The target was a bacterial ABM domain-containing protein.

Target sequence: MFIVANRIPVAVDWQDEFENRFRQRVGQIDQQAGFVSMQILKPVSEGAPYIVFTSWQDEAAFEAWVQSEGFKLSHQNPLPKEAFTGRPMIEKHQVVIST

Starting minibinder sequence: GINVKARLEEQKGNYYFFSIDVEDEEKGETYELLAQAEVVRKKKGLWKVDLFIIDGQYIVTAKILKIKAKDVYEALEKTIDFIIDFVREEAKRR

Computed backbone of the complex, before any changes:
């Protein structure tokens, strides 16, 4: 299982709108072959970013998603720059232990 | 035109992590993207680059590049060439 974690530092005044945009987002990623799940992680520690945490059967499934029409359709209505307190950072992980 | 600024954020052995600011200024409009490049020497003359191009909260593309280069500086230069080409192709679709 392959993980893509997009770590996004979101300004406090923009957190509700950030979350609402994911709640209102419909189904394109859910239809993607090899997609397992998406979780939006809200920071509980001061200064920590949100994490858009996606799980894939393998790295190839994620790469196919990024190049898909569904991905392009999902890339709409970004928040303004004021919503972010820093730059996003994307990390890739292979799951080595799962219980 | 397209302006690119690369910043080395971390280096450890054969591993280099760059943040790359990309600005495309056209007809009074400025489009800004961020790229993340993990640049790793696999052997003499051969580099692997894990590249993400990001617009706000969204990953715009993710690529793995295999680059022939004499050093990290040349590998980065070729990575930037790829990013510039990508941005130009995206501009044609807008």
């Amino acid at each position: 299982m392959f993980i893509v974690a997009n770590r996004i530092p979101v300004a406090v005044d923009w957190q509700d709108e950030f979350e609402n945009r994911f709640r209102q987002r419909v189904g394109q990623i859910d239809q993607q072959a090899g997609f397992v799940s998406m979780q939006i992680l809200k920071p509980v520690s001061e200064g920590a970013p949100y994490i858009v945490f996606t799980s894939w059967q393998d790295e190839a499934a994620f790469e196919a998603w990024v190049q898909s029409e569904g991905f392009k359709l999902s890339h709409q209505n970004p928040l303004p720059k004021e919503a972010f307190t820093g730059r996003p950072m994307i990390e890739k992980h292979q799951v080595v232990i799962s219980t | 035109g397209i302006n690119v600024k690369a910043r080395l954020e971390e280096q450890k052995g054969n591993y280099y992590f760059f943040s790359i600011d990309v600005e495309d200024e056209e007809k009074g409009e400025t489009y800004e993207l961020l790229a993340q490049a993990e640049v790793v020497r696999k052997k003499k003359g051969l580099w692997k680059v894990d590249l993400f191009i990001i617009d706000g909260q969204y990953i715009v593309t993710a690529k793995i590049l295999k680059i022939k280069a004499k050093d990290v500086y040349e590998a980065l230069e070729k990575t930037i060439d790829f990013i510039i080409d990508f941005v130009r192709e995206e501009a044609k679709r807008r």

Every structure and outcome described here was predicted by computer, not measured in an experiment.

The first variant combined Ser19 to Tyr on the binder's second strand with Gln36 to Phe on its third, and it ranked worse than the parent, the starting design. Ser19 had only grazed target Arg87, whereas Gln36 had rested against target Met89 and Ile90 and hydrogen-bonded to the Ile90 backbone. A phenylalanine side chain cannot make that bond, but the variant had no reliable binding pose, and neither substitution could be blamed alone.

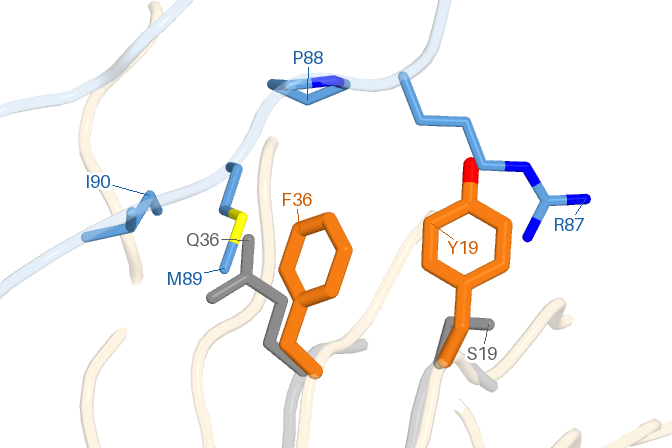
Ser19 to Tyr and Gln36 to Phe near target Arg87, Met89 and Ile90, with old side chains gray, new ones orange and target residues blue. Each close-up shows one of several predicted models, with close polar atoms joined by dashes; some don't hold up in repeat predictions, and the text doesn't count them.

Ile59 to Trp, on the fifth strand, was expected to reduce affinity. The isoleucine had fitted against the hydrophobic side chains of target Phe62 and Ile90. With tryptophan the binder could not be placed with confidence, perhaps because the broad ring was too large for that space.

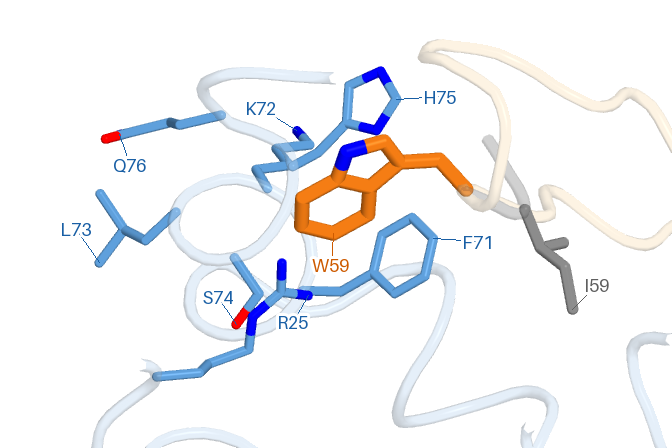
Ile59 to Trp, with target Arg25 and Phe71 through Gln76.

Pairing Asp50 to Asn with Ala62 to Thr was predicted to diminish binding. Asp50, on the fourth strand, had formed a salt bridge with target Lys92, while Ala62, on the fifth, had nestled against target Phe62 and Val66. The new complex was uncertain, and either the lost charge or threonine's added bulk and polarity could have been responsible.

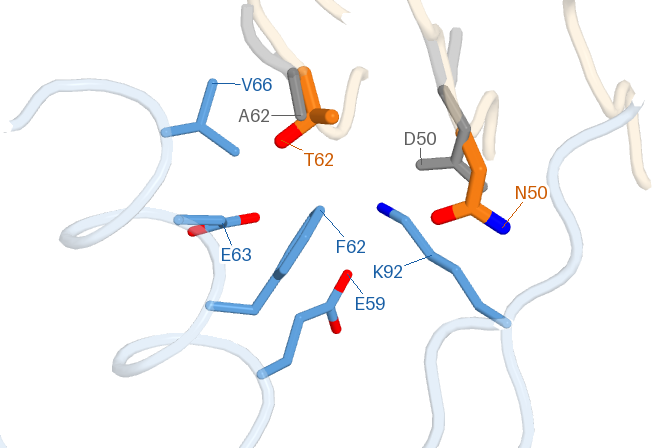
Asp50 to Asn and Ala62 to Thr near target Phe62, Val66 and Lys92.

Gln36 to Leu ranked about level with the parent, which was retained. Leucine still touched target Met89 but gave up the packing and hydrogen bond with Ile90, and the binder shifted. Binder Asp21 and Glu32 lost their salt bridges to target Arg87 and Lys81, respectively. In possible compensation, binder Glu10 paired with Arg87, and binder Tyr15 met Met89 and took over the bond to the Ile90 backbone.

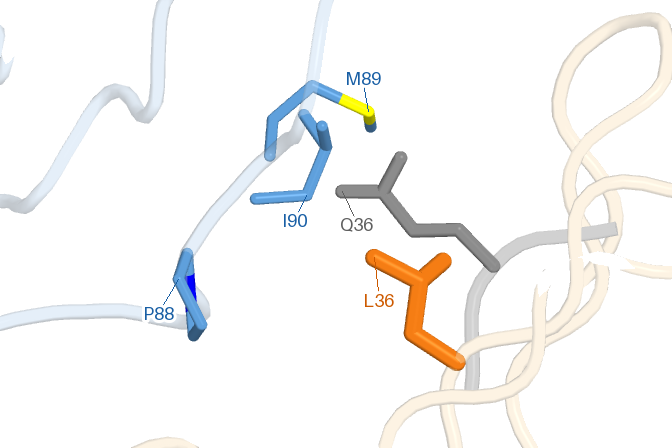
Gln36 to Leu beside target Pro88, Met89 and Ile90.

Asp21 to Trp together with Gln36 to Phe was expected to hurt. Aromatic rings replaced both the second strand's salt bridge to target Arg87 and the hydrogen bond to target Ile90, and no dependable pose emerged. Phe36 had now appeared in two poorer variants, though never by itself.

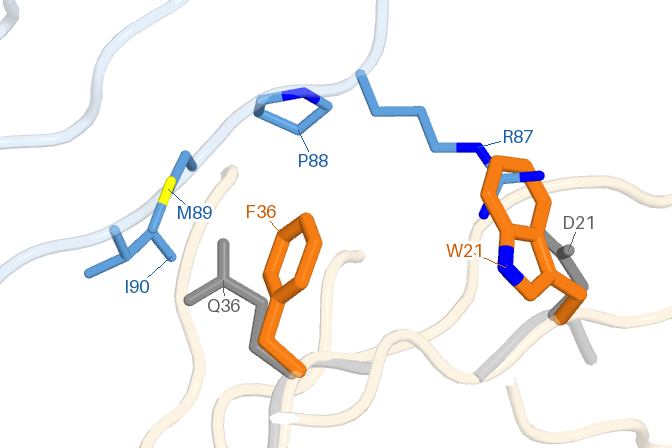
Asp21 to Trp and Gln36 to Phe along target Arg87 through Ile90.

With Phe52 to Arg, on the fourth strand, the design ranked worse. The phenyl ring had lain against target Phe62, Ile90 and Lys92. Arginine would bring a positive charge to a largely nonpolar patch beside a lysine, which may explain why the binder no longer docked convincingly.

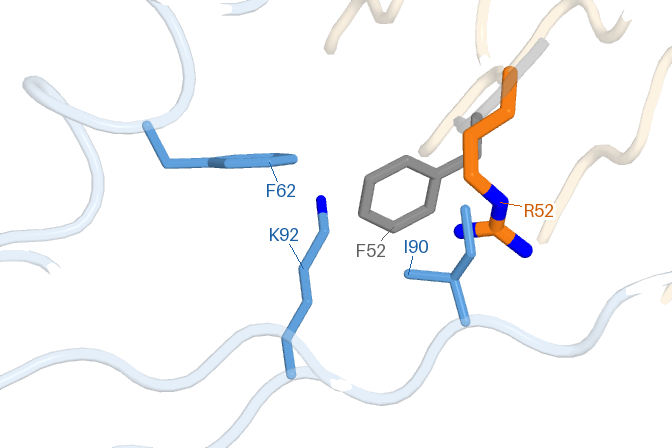
Phe52 to Arg among target Phe62, Ile90 and Lys92.

Phe52 to Tyr was predicted to reduce affinity. Tyrosine preserved the ring that had met target Phe62, Ile90 and Lys92 and added only a hydroxyl, yet the pose became unreliable. The site may have lacked either the room or a hydrogen-bond partner for that polar group.

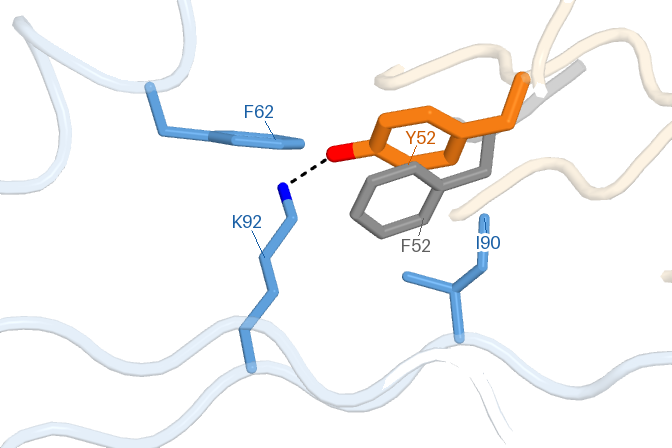
Phe52 to Tyr, with target Phe62, Ile90 and Lys92.

Gln57 to Leu, in the loop between the fourth and fifth strands, left predicted binding essentially unchanged. The residue kept its backbone hydrogen bond to target Asn6 and its contacts with target Phe18 and Phe84. Leucine also reached target Ile8, and binder Ser19 settled against target Arg87, but the extra packing brought no clear advantage and the parent stayed.

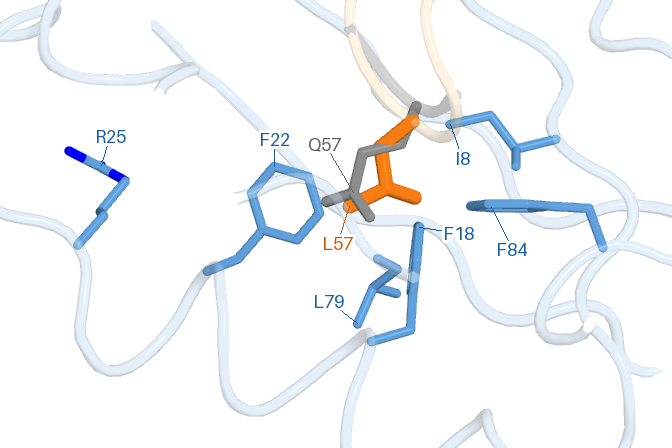
Gln57 to Leu near target Ile8, Phe18 and Phe84.

Changing Phe52 to Lys was expected to weaken binding. A flexible, charged chain was probably a poor substitute for a flat ring against target Phe62 and Ile90, and target Lys92 may have repelled it. As with arginine and tyrosine, a more polar residue here left the binder's placement in doubt.

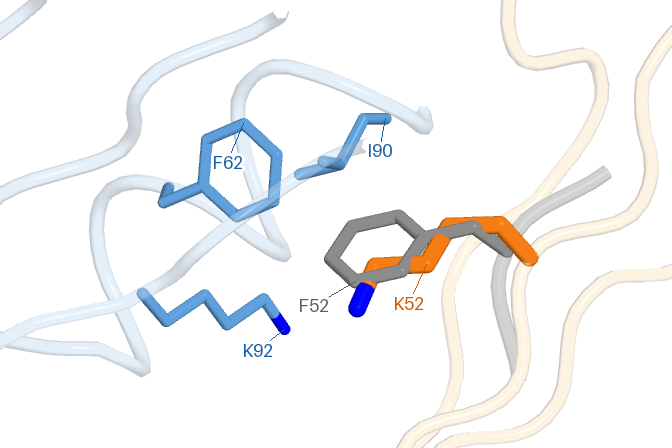
Phe52 to Lys beside target Phe62, Ile90 and Lys92.

Gln57 to Tyr made no appreciable difference to the ranking and was not adopted. Tyrosine retained the contacts with target Asn6, Phe18 and Phe84 and extended to target Ile8, Phe22 and Leu79. Touching more of this hydrophobic patch was evidently not enough to improve the prediction.

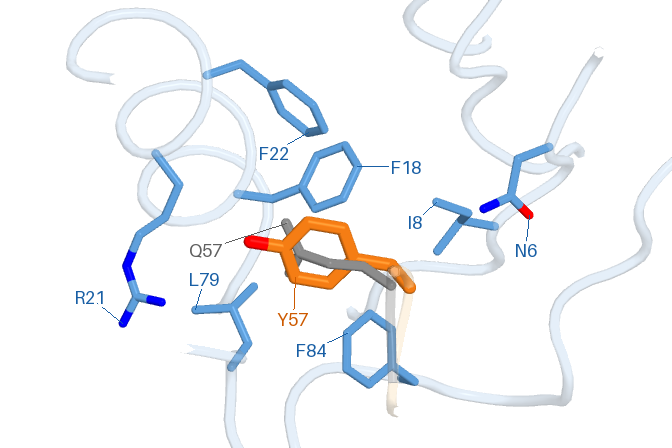
Gln57 to Tyr among target Ile8, Phe18, Phe22, Leu79 and Phe84.

For Gln57 to Trp, the expected effect was neutral, so glutamine remained. Tryptophan added target Ile8 and Phe22 to the original contacts, while binder Ile59 gained target Val66 and binder Glu32 lost its packing against target Lys81. All the residues tried at position 57 kept the bond to target Asn6 through their backbone, which may partly explain the tolerance.

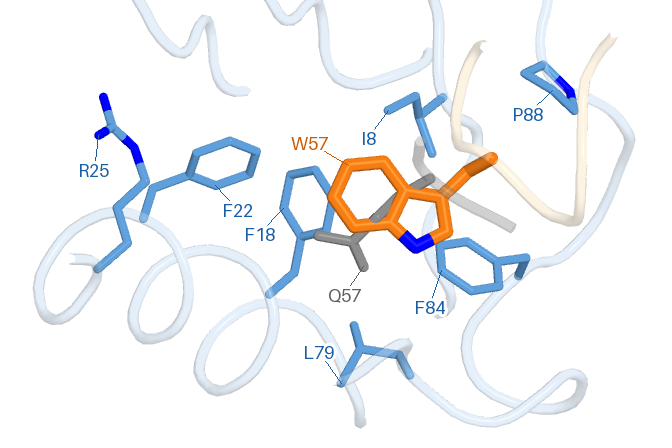
Gln57 to Trp near target Ile8, Phe18, Phe22 and Phe84.

Ser19 to His was predicted to boost binding greatly, and this variant became the parent. Serine had scarcely reached target Arg87, and histidine made no consistent contact of its own. Around it, Arg87 traded its salt bridge from binder Asp21 to Glu10 and gained packing from binder Phe17. Binder Tyr15 met target Met89, while Glu32 stopped leaning on target Lys81. Histidine may have acted indirectly, but several of these changes had also accompanied the neutral Gln36 to Leu, so the contacts did not explain the size of the gain.

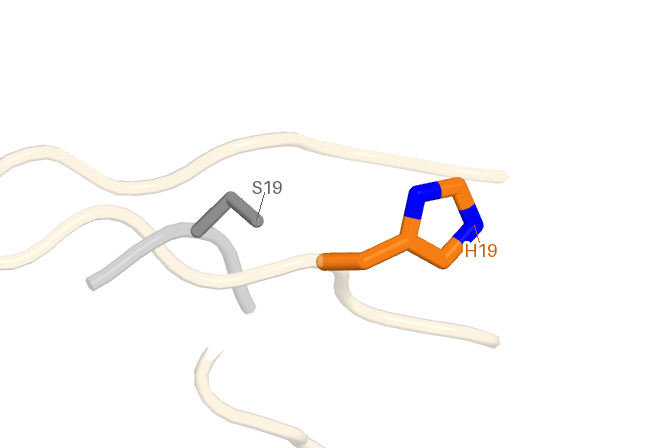
Ser19 to His, with no target residue close enough to be drawn.

On this new parent, Asp55 to Leu in the fourth strand was expected to enhance affinity, and it was carried forward. Both side chains lay against target Pro78, whose nonpolar ring plausibly suited leucine better than a carboxylate. Binder His19 now touched and hydrogen-bonded to target Arg87, although binder Arg7 brought a like charge nearby. The recently gained contacts of binder Glu10, Tyr15 and Phe17 disappeared, suggesting that they were dispensable.

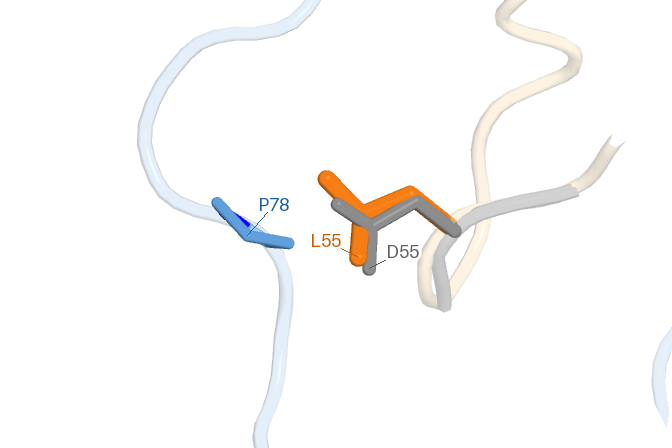
Asp55 to Leu beside target Pro78.

Val60 to Trp, on the fifth strand, ranked worse than the parent carrying His19 and Leu55. Valine and tryptophan both contacted target His75, so the larger ring found no new partner. The contacts offered no clear reason for the decline.

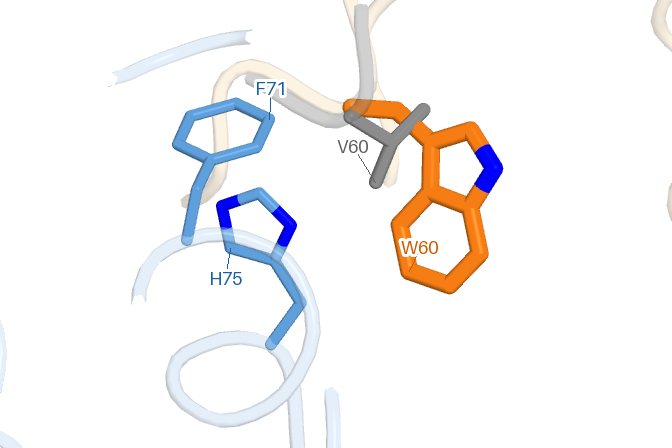
Val60 to Trp near target Phe71 and His75.

Combining Gln36 to Tyr with Leu55 to Trp was predicted to diminish binding sharply. In the parent, Gln36 had hydrogen-bonded to the backbone of target Ile90 and Leu55 had rested on target Pro78, but the variant yielded no trustworthy pose. An aromatic residue at position 36 was again a suspect, although the bulk of Trp55 could equally have mattered.

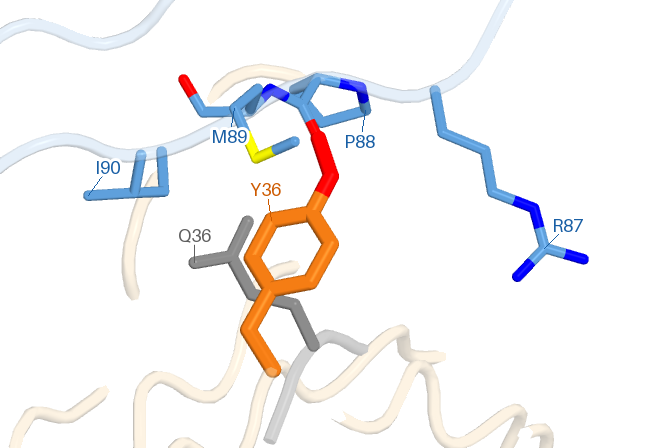
Gln36 to Tyr alongside target Arg87 through Ile90.

Thr61 to Phe and Ile64 to Thr, both on the fifth strand, were together expected to help, and both entered the parent. Position 61 exchanged a faint contact with target Phe71 for one with target Val66, while position 64 stayed at the fringe of target Glu59, Glu63 and Lys92. Phenylalanine may have suited its nonpolar neighbor and threonine its charged surroundings, but neither was tested alone. Elsewhere, binder Glu10 and Phe17 returned to target Arg87 in place of Arg7 and His19, and binder Tyr15 regained target Met89.

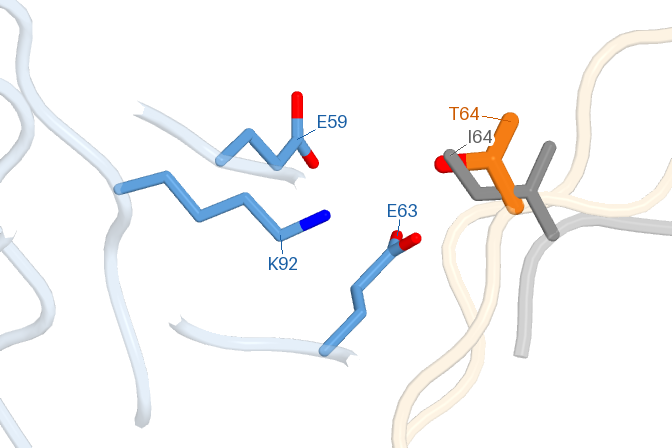
Ile64 to Thr near target Glu59, Glu63 and Lys92.

Leu55 to Phe ranked about the same as this parent, and leucine was kept. Leu55 by now touched target Leu73, Gln76 and Pro78, and phenylalanine did likewise. Binder Leu33 and Tyr58 gained contacts with Leu73 and Pro78, respectively, but binder Val60 lost Gln76 and binder Lys12 approached the like-charged target Arg87. These changes may have offset one another.

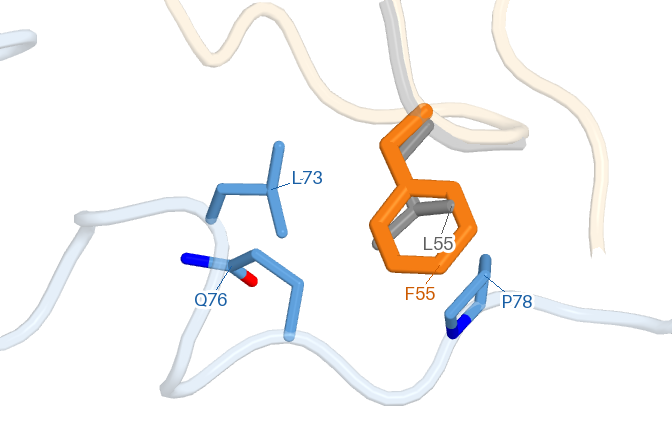
Leu55 to Phe among target Leu73, Gln76 and Pro78.

The best design carried Ser19 to His, Asp55 to Leu, Thr61 to Phe and Ile64 to Thr. It ranked far better than the starting design, and its interface was predicted with confidence.

Final sequence: GINVKARLEEQKGNYYFFHIDVEDEEKGETYELLAQAEVVRKKKGLWKVDLFIILGQYIVFAKTLKIKAKDVYEALEKTIDFIIDFVREEAKRR

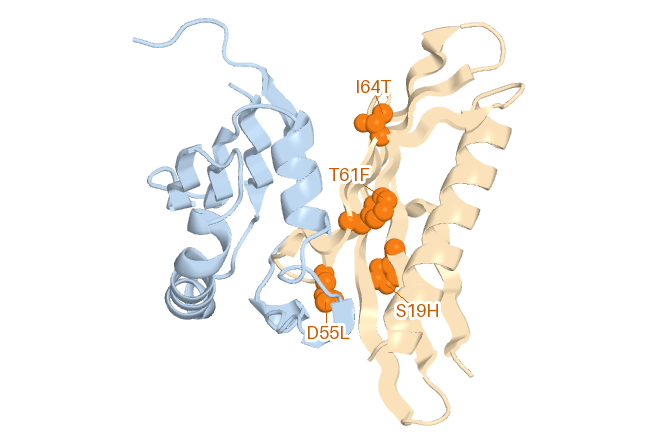
The final complex, with the target pale blue, the binder pale orange and the substituted side chains as orange spheres.

Overall, the predictions favored a hydrophobic center, with binder Phe52, Ile54, Ile59 and Ala62 covering the surface formed by target Phe62, Val66, Pro88 and Ile90. Polar contacts bordered it: binder Gln36 bonded to the Ile90 backbone, and binder Glu10, Glu32 and Asp50 paired with target Arg87, Lys81 and Lys92, respectively. Binder position 55 did better with a nonpolar residue, leucine or phenylalanine, against target Pro78. Histidine was strongly favored at position 19, and the pair Phe61 and Thr64 was also preferred, despite little direct contact from any of them. Position 57, facing a cluster of target phenylalanines, accepted glutamine, leucine, tyrosine and tryptophan about equally.

The predictions disfavored a positive charge or an added hydroxyl at binder position 52, and tryptophan at 59 or 60. Aromatic residues at 36, tyrosine at 19, tryptophan at 21 or 55, and Asn50 with Thr62 also looked worth avoiding, though that evidence came only from paired substitutions.